The target was flavodoxin from Bacteroidales, a small electron-carrying protein. The site lay on a helix rich in hydrophobic side chains and on the loops beside it.

Target sequence: MNKTAIIYTSKHGTTEKVARLVAQKSEGKIALMSLEQNSNNDIDTFDIIILGTPIYAGTPRKAMTNFCKMNQEKLLEKTIGLFICGMEPGLDIRNKQIINAYSEPLRQHARTATFLGGEFLFDEMNFFERLIVKKISKATSSISSIEYSAIEKFAKEIKI

Starting binder, an 83-residue minibinder: QLITAKELVEQALEFAEEPGVEIEIEENTNVDEELIEAFLENGEAEPEVYEDEDGNIVIDVYARDKNGRLRRVRIRVFKGFFQ

Modelled complex:
């Protein structure tokens, strides 16, 4: 039985929620490891590693970039799945975000790299973030745009 | 809904740490002080939110410094911040 970890970073909680949804597609136990909350991110015991980060202004969280850089050789020995979270509707821009989030060696090695959607969670946002979202979306309450069919496909492609 | 001037500046500085977010604090010589104080004191007045020439979102809020001088806190957010 393959041991799987999902290693993620999350600013407002949506990437963590998506990581849990991916884990739910497995009948086995999946380790969920937050880079913000876990100081020991040893991956030696895992056969499958899933990485996930939200995108802001086209960039991943620094914690994910640093983790991938420090562990690149080990990650290239594992079965890898990659995802990003965000609110971008356009496929071409989503692909550019994935390219910007993960190194070329890691992307070429991965079973799949994909966009799984995102959310605007007003209760988790500060004053300015809420003003911006209200301006661009006209919304006065939280929005969820999680791509549930993409999550299903992602889990199948990694075979978890 | 209601935010103190202190909380507003603290959140602006925290938000400016994000990619695509710039902060500028300057004196404002062209805005009615009583209207600005209504923005800050009553919570019912919203900061001014508009787009610049490049389509970025600009948020202007006003606060008084420790000497009582009116300052504008301007946040400029890359139009694709959530993209």
């Amino acid at each position: 039985m393959n041991k799987t970890a999902i290693i993620y970073t999350s600013k407002h909680g949506t990437t963590e929620k998506v990581a849990r949804l991916v884990a739910q597609k497995s009948e086995g136990k999946i380790a969920l490891m937050s880079l913000e909350q876990n100081s020991n991110n040893d991956i030696d015991t895992f056969d499958i590693i899933i990485l996930g980060t939200p995108i802001y202004a086209g960039t991943p969280r620094k914690a994910m970039t640093n983790f991938c850089k420090m562990n690149q050789e080990k990650l290239l020995e594992k079965t890898i799945g990659l995802f990003i979270c965000g609110m971008e509707p356009g496929l071409d821009i989503r692909n550019k975000q994935i390219i910007n989030a993960y190194s070329e060696p890691l992307r070429q090695h991965a079973r799949t790299a994909t966009f799984l959607g995102g959310e605007f969670l007003f209760d988790e946002m500060n004053f300015f973030e809420r003003l911006i979202v209200k301006k661009i979306s006209k919304a006065t309450s939280s929005i969820s745009s999680i791509e549930y069919s993409a999550i299903e496909k992602f889990a199948k492609e990694i075979k978890i | 809904q209601l935010i103190t001037a202190k909380e507003l500046v603290e959140q602006a500085l925290e938000f400016a740490e994000e990619p695509g977010v710039e902060i500028e604090i300057e004196e404002n010589t062209n805005v009615d002080e009583e209207l600005i104080e209504a923005f800050l004191e009553n919570g019912e007045a919203e900061p001014e939110v508009y787009e610049d020439e490049d389509g970025n979102i600009v948020i202007d809020v006003y606060a008084r410094d420790k000497n009582g001088r009116l300052r504008r806190v301007r946040i400029r957010v890359f139009k694709g911040f959530f993209q």

Nothing was measured: all structures and effects on binding came from computational prediction.

In the starting model, the binder's first helix and strands covered target Phe127, Phe128, Leu131, Ile132 and Ile136, while its C-terminal tail lay near target Tyr56 and Ala57. Each candidate made two changes to the running best, initially the starting binder, so neither change could be credited alone.

With methionine in place of Ile3 and lysine in place of Gln83, predicted affinity fell. Methionine still touched target Phe127. The terminal lysine kept a backbone hydrogen bond to target Gln97 but lost the one to target Gly58, which may have loosened the tail.

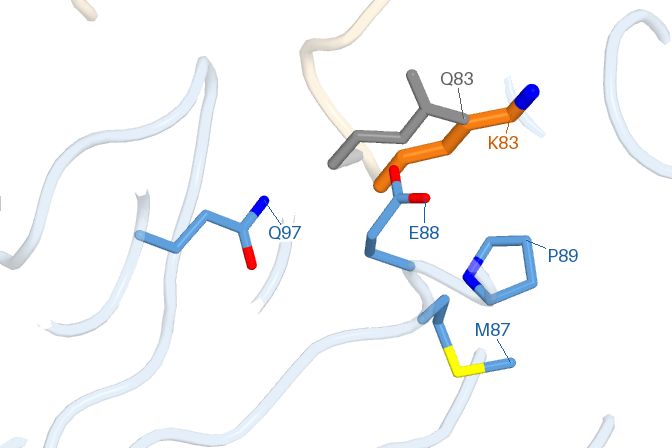
Lysine in place of Gln83 near target Met87, Glu88, Pro89 and Gln97, with the old side chain gray, the new one orange and target residues blue. Here and below, any dashes link polar atoms that lie close in one sampled model; some don't hold up in repeat predictions, and the text doesn't count them.

The predicted effect of asparagine in place of Gln11 and serine in place of Val61 was weaker binding. The shorter amide preserved the helix's hydrogen bonds to target Asn126 and Phe127. Serine, on the third strand, only grazed target Phe128, where valine had packed, but which change was costly remained unclear.

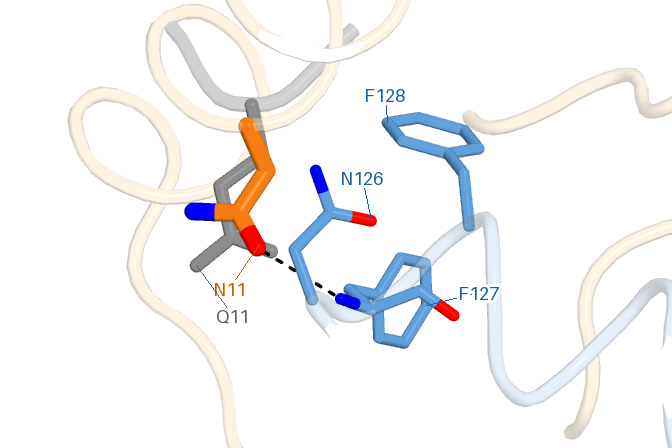
Asparagine in place of Gln11, beside target Asn126, Phe127 and Phe128.

Predicted binding by the variant with lysine in place of Phe15 and serine in place of Gln83 trailed far behind that of the running best. No reliable pose emerged. Binder Phe15 had rested on target Phe128, Glu129 and Ile132, a largely nonpolar patch that probably suited a ring better than a charge.

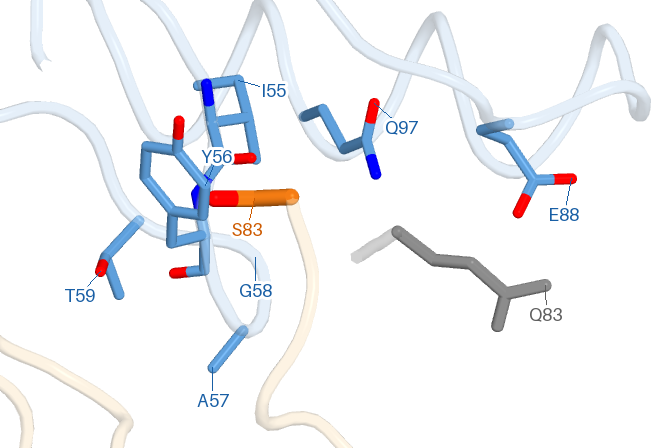
Serine in place of Gln83, overlaid on the earlier pose, near target Ile55 to Thr59, Glu88 and Gln97.

Should the binder carry valine in place of Ile3 and methionine in place of Gly80, its affinity was predicted to fall sharply. Valine still reached target Phe127, and methionine found no stable partner. The binder shifted, and its Phe15 left target Glu129 and Ile132. The tail may have needed glycine's backbone freedom.

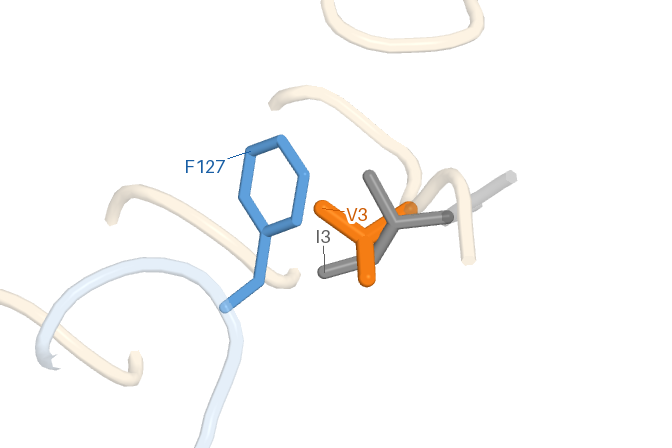
Valine in place of Ile3, beside target Phe127.

The variant with valine in place of both Ile59 and Ile75, set against the running best, was a stronger predicted binder. On neighbouring strands, binder Val59 retained target Phe128, Leu131 and Ile132, and binder Val75 retained Phe128. Binder Leu8 and Val61 now reached target Phe127, and binder Val73 reached Phe128, although binder Phe15 lost that ring. Removing a methyl group from each position perhaps let the target helix settle closer to the sheet. This candidate became the running best, and both valines were carried forward.

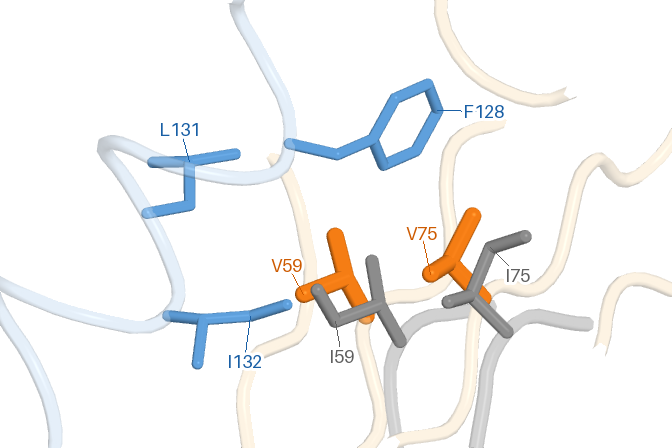
Valine in place of Ile59 and Ile75, against target Phe128, Leu131 and Ile132.

The complex formed with methionine in place of Pro47 and glutamine in place of Tyr50 was predicted to be far looser than with the running best. Methionine kept the loop's contacts with target Phe127 and Leu131, and tyrosine had only brushed target Lys135. Binder Val61 and Val73 lost their target contacts, possibly because proline's rigidity or tyrosine's strand preference had supported the sheet.

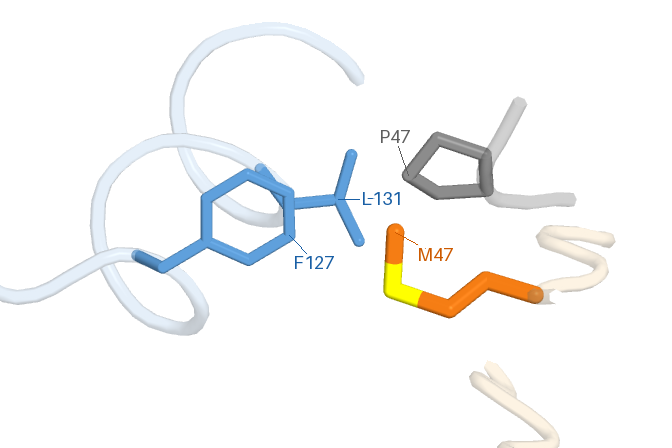
Methionine in place of Pro47, beside target Phe127 and Leu131.

With glutamine in place of Phe15 and leucine in place of Phe81, predicted affinity dropped steeply. The model could not place the binder with confidence. Two aromatic contacts had been removed together, one from the helix onto target Glu129 and Ile132, the other from the tail onto target Tyr56 and Ala57.

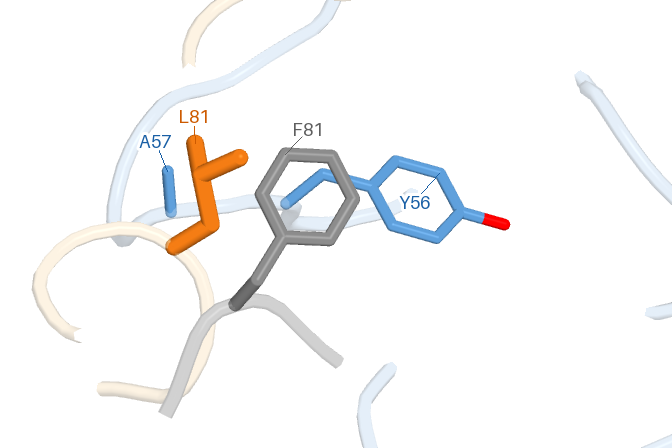
Leucine in place of Phe81, overlaid on the earlier pose, near target Tyr56 and Ala57.

The computed effect of tyrosine in place of Val61 and glutamate in place of Val73 was much weaker binding. Tyrosine kept target Phe128 but lost Phe127, and glutamate gave up valine's contact with Phe128. Added bulk and a charge both seemed poor matches for the sheet beneath these rings.

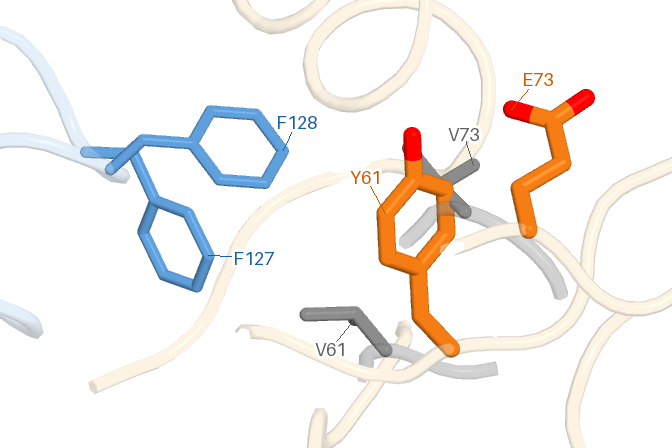
Tyrosine in place of Val61 and glutamate in place of Val73, near target Phe127 and Phe128.

Modelled binding by the variant with glutamine in place of Glu18 and leucine in place of Phe81 fell far short of that of the running best. The neutral glutamine traded the loop's salt bridges to target Lys11 and Arg61 for a hydrogen bond to target Thr59. Leucine lost the packing on target Tyr56 and the backbone hydrogen bond to target Ala57. The pose shifted, as might follow from releasing two anchors.

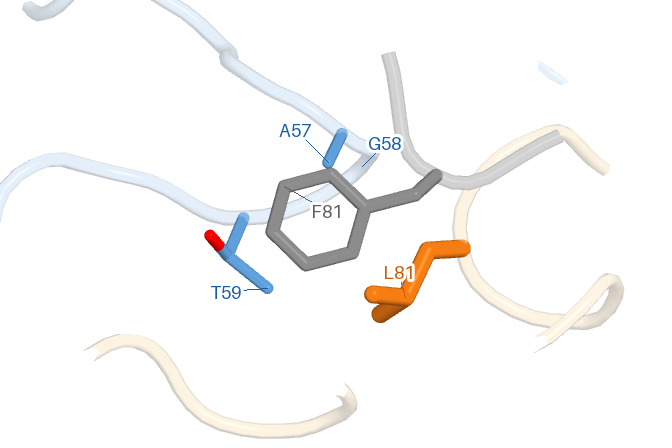
Leucine in place of Phe81, with the old binder overlaid on the new pose, near target Ala57, Gly58 and Thr59.

Should the binder carry glutamate in place of Pro47 and leucine in place of Phe82, its affinity was expected to decline steeply. Glutamate lost target Phe127. Binder Phe82 had occupied a pocket lined by target Tyr56, Phe120, Met125, Glu129, Ile132 and Val133. Leucine kept only Phe120 and Val133 while adding target Ile136, and appeared too small to span it.

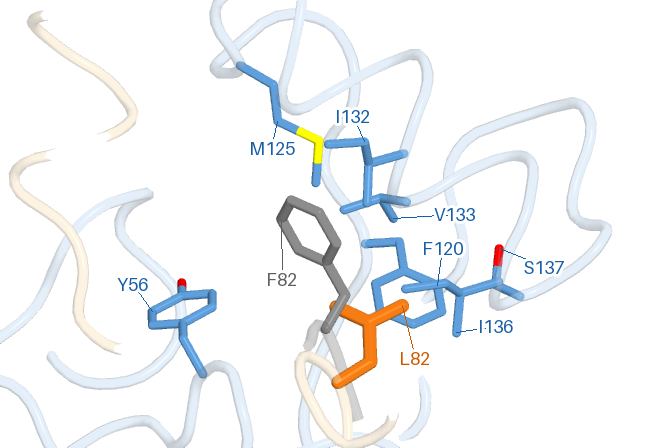
Leucine in place of Phe82, among target Tyr56, Phe120, Met125, Ile132, Val133 and Ile136.

The variant with leucine in place of Ile3 and glutamate in place of Gln83 was, by prediction, a weaker binder than the running best. Leucine maintained contact with target Phe127. Binder Gln83 had by then formed backbone hydrogen bonds with target Met87 and Glu88. Glutamate exchanged these for one to target Gln97 and brought a negative charge near Glu88, which probably repelled it.

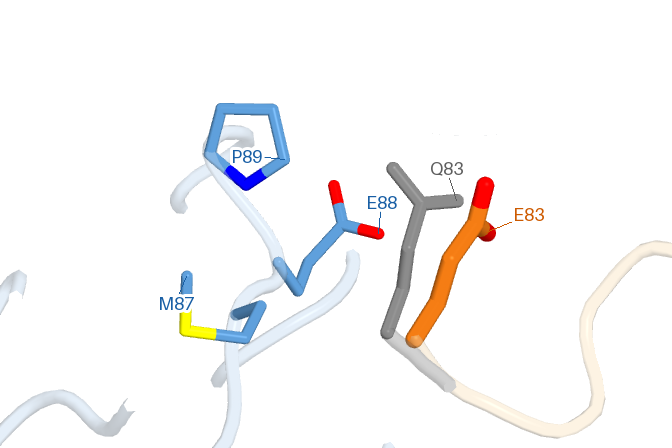
Glutamate in place of Gln83, near target Met87, Glu88 and Pro89.

The complex bearing valine in place of Phe15 and leucine in place of Phe82 was expected to be much looser than with the running best. Valine touched target Phe128 and Glu129 but no longer Ile132, and leucine retained only target Tyr56 and Val133. Binder Val59 also lost target Leu131 and Ile132. Hydrophobic character alone apparently did not replace the reach of the two rings.

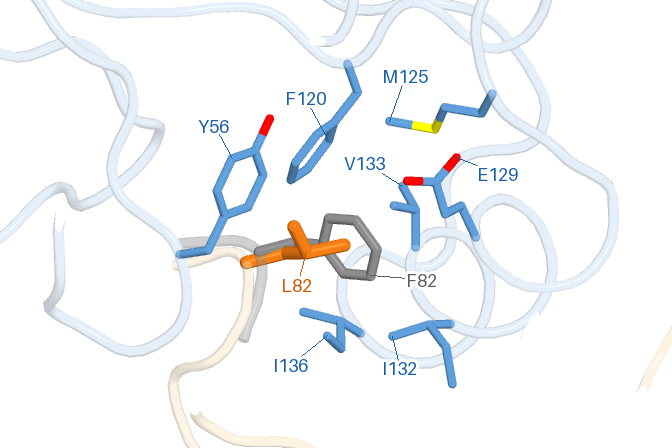
Leucine in place of Phe82, among target Tyr56, Phe120, Met125, Glu129, Ile132 and Val133.

With aspartate in place of Phe82 and threonine in place of Gln83, computed affinity fell greatly. Aspartate made none of the pocket contacts and sat near the like charge of target Glu88. Threonine lost the terminal backbone bonds, and binder Phe81 lost its hold on target Tyr56 and its bond to Ala57, suggesting that the whole tail was displaced.

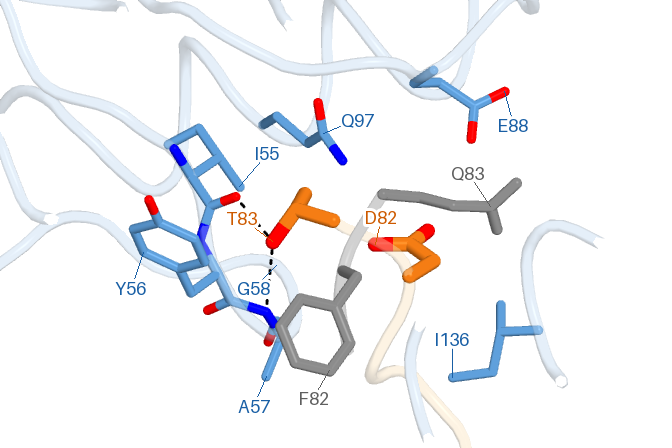
Aspartate in place of Phe82 and threonine in place of Gln83, near target Ile55 to Gly58, Glu88, Gln97 and Ile136.

The predicted effect of serine in place of Val61 and tyrosine in place of Phe81 was stronger binding. Tyrosine preserved the ring's packing on target Tyr56 and Ala57 and the backbone bond to Ala57. Serine made only glancing contact with target Phe127 and Phe128, while binder Phe15 regained Phe128 and binder Val49 met target Leu131. The smaller residue may have allowed this repacking, but the same serine had appeared in a candidate predicted to be weaker, before the strands gained their two valines, so any benefit was uncertain. Both changes were carried forward in the new running best.

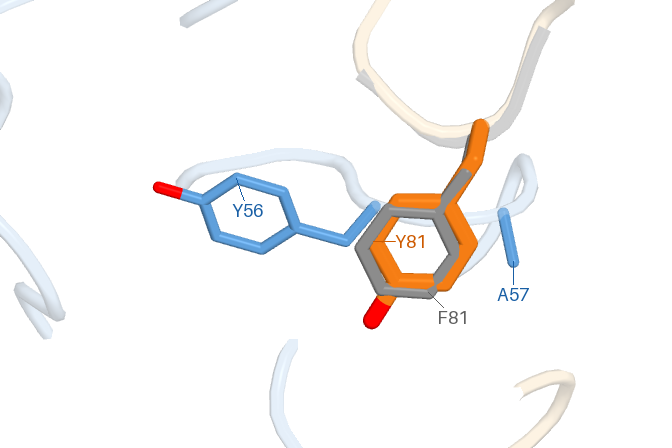
Tyrosine in place of Phe81, against target Tyr56 and Ala57.

Predicted binding by the variant with proline in place of Val73 and glutamine in place of Phe78 lagged behind that of the running best. Proline lost target Phe128 and, lacking a backbone amide hydrogen, may have disturbed the fourth strand. Position 78 had little contact with the target before or after.

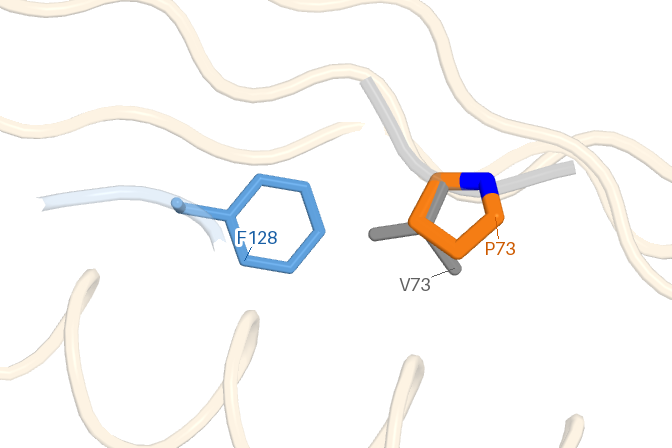
Proline in place of Val73, near target Phe128.

Should the binder carry leucine in place of Glu14 and tryptophan in place of Phe82, its affinity was predicted to drop sharply. Position 14, on the helix, lost only a marginal contact with target Asn126. Tryptophan kept the pocket contacts and added target Ile136, but binder Gln83 lost its bond to target Met87. The larger ring may have crowded the tail, though the contacts did not explain so large a loss.

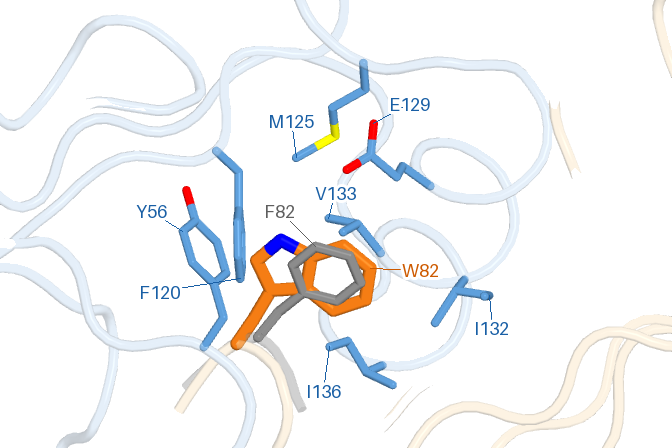
Tryptophan in place of Phe82, among target Tyr56, Phe120, Glu129, Ile132, Val133 and Ile136.

The variant with glutamine in place of Pro47 and isoleucine in place of Val73, compared with the running best, was a weaker predicted binder. Glutamine still touched target Phe127 and Leu131, though without proline's rigidity. Isoleucine, despite being larger, lost target Phe128, which suggested that shape mattered more than size there.

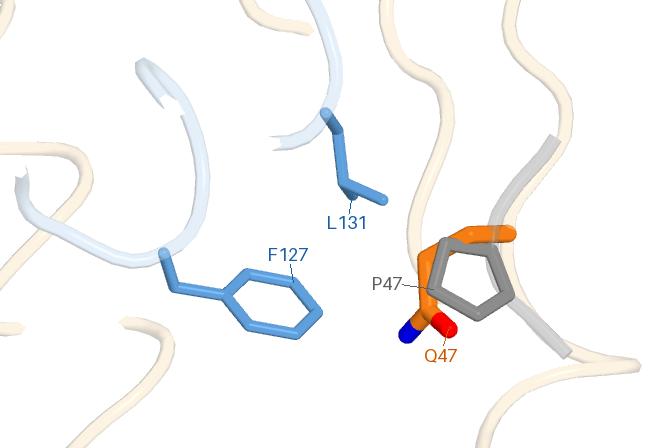
Glutamine in place of Pro47, beside target Phe127 and Leu131.

The complex with leucine in place of Glu18 and proline in place of Val49 was modelled as looser than with the running best. Leucine lay against target Lys11 and Tyr56 but could form neither salt bridge. Proline kept target Leu131 and Lys135, yet may have strained the second strand. A new salt bridge from binder Glu46 to target Arg130 did not compensate.

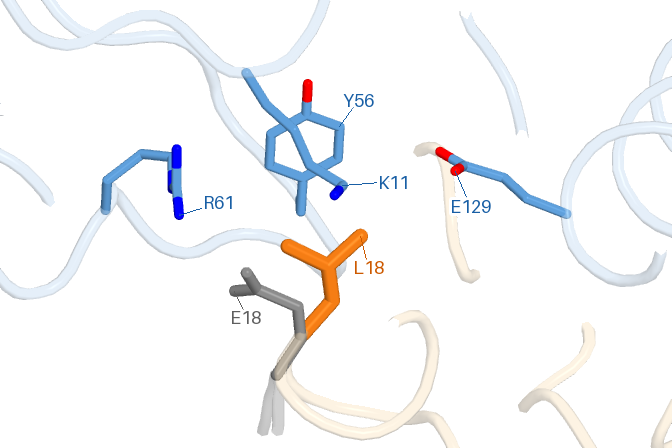
Leucine in place of Glu18, near target Lys11, Tyr56, Arg61 and Glu129.

The best design overall had valine in place of Ile59 and Ile75, serine in place of Val61 and tyrosine in place of Phe81. It was predicted to bind far better than the starting binder, with a confidently modelled interface.

Final sequence: QLITAKELVEQALEFAEEPGVEIEIEENTNVDEELIEAFLENGEAEPEVYEDEDGNIVVDSYARDKNGRLRRVRVRVFKGYFQ

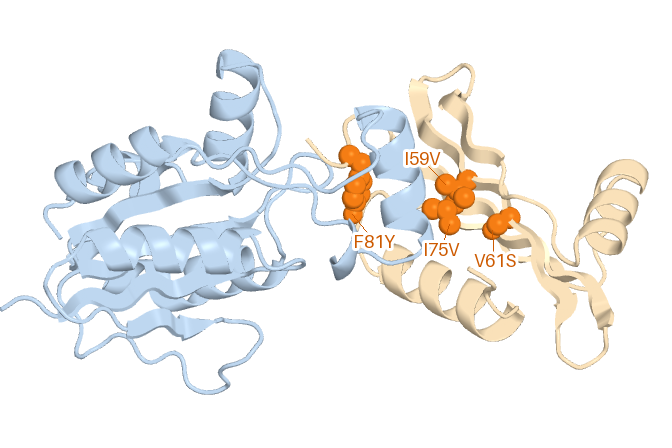
The final complex, with the target pale blue, the binder pale orange and side chains differing from the start as orange spheres.

Although the changes were made in pairs, the predictions consistently favored a compact hydrophobic face against target Phe127, Phe128, Leu131 and Ile132. The binder supplied it with valines at 49, 59, 73, 75 and 77, Ile3, Leu8, Ala12, Phe15, Pro47, Ile57 and a small residue at 61. At the tail, the predictions favored an aromatic ring at 81, preferably tyrosine, against target Tyr56, and phenylalanine at 82 in the pocket around target Phe120 and Val133. The favored polar anchors were binder Gln11 at target Asn126, binder Glu18 between target Lys11 and Arg61, and binder Gln83 along the backbone of target Met87 and Glu88. The predictions disfavored charges on the hydrophobic face, acids near target Glu88, prolines within strands, resizing Phe82, and replacing Phe15, Pro47 or Gly80.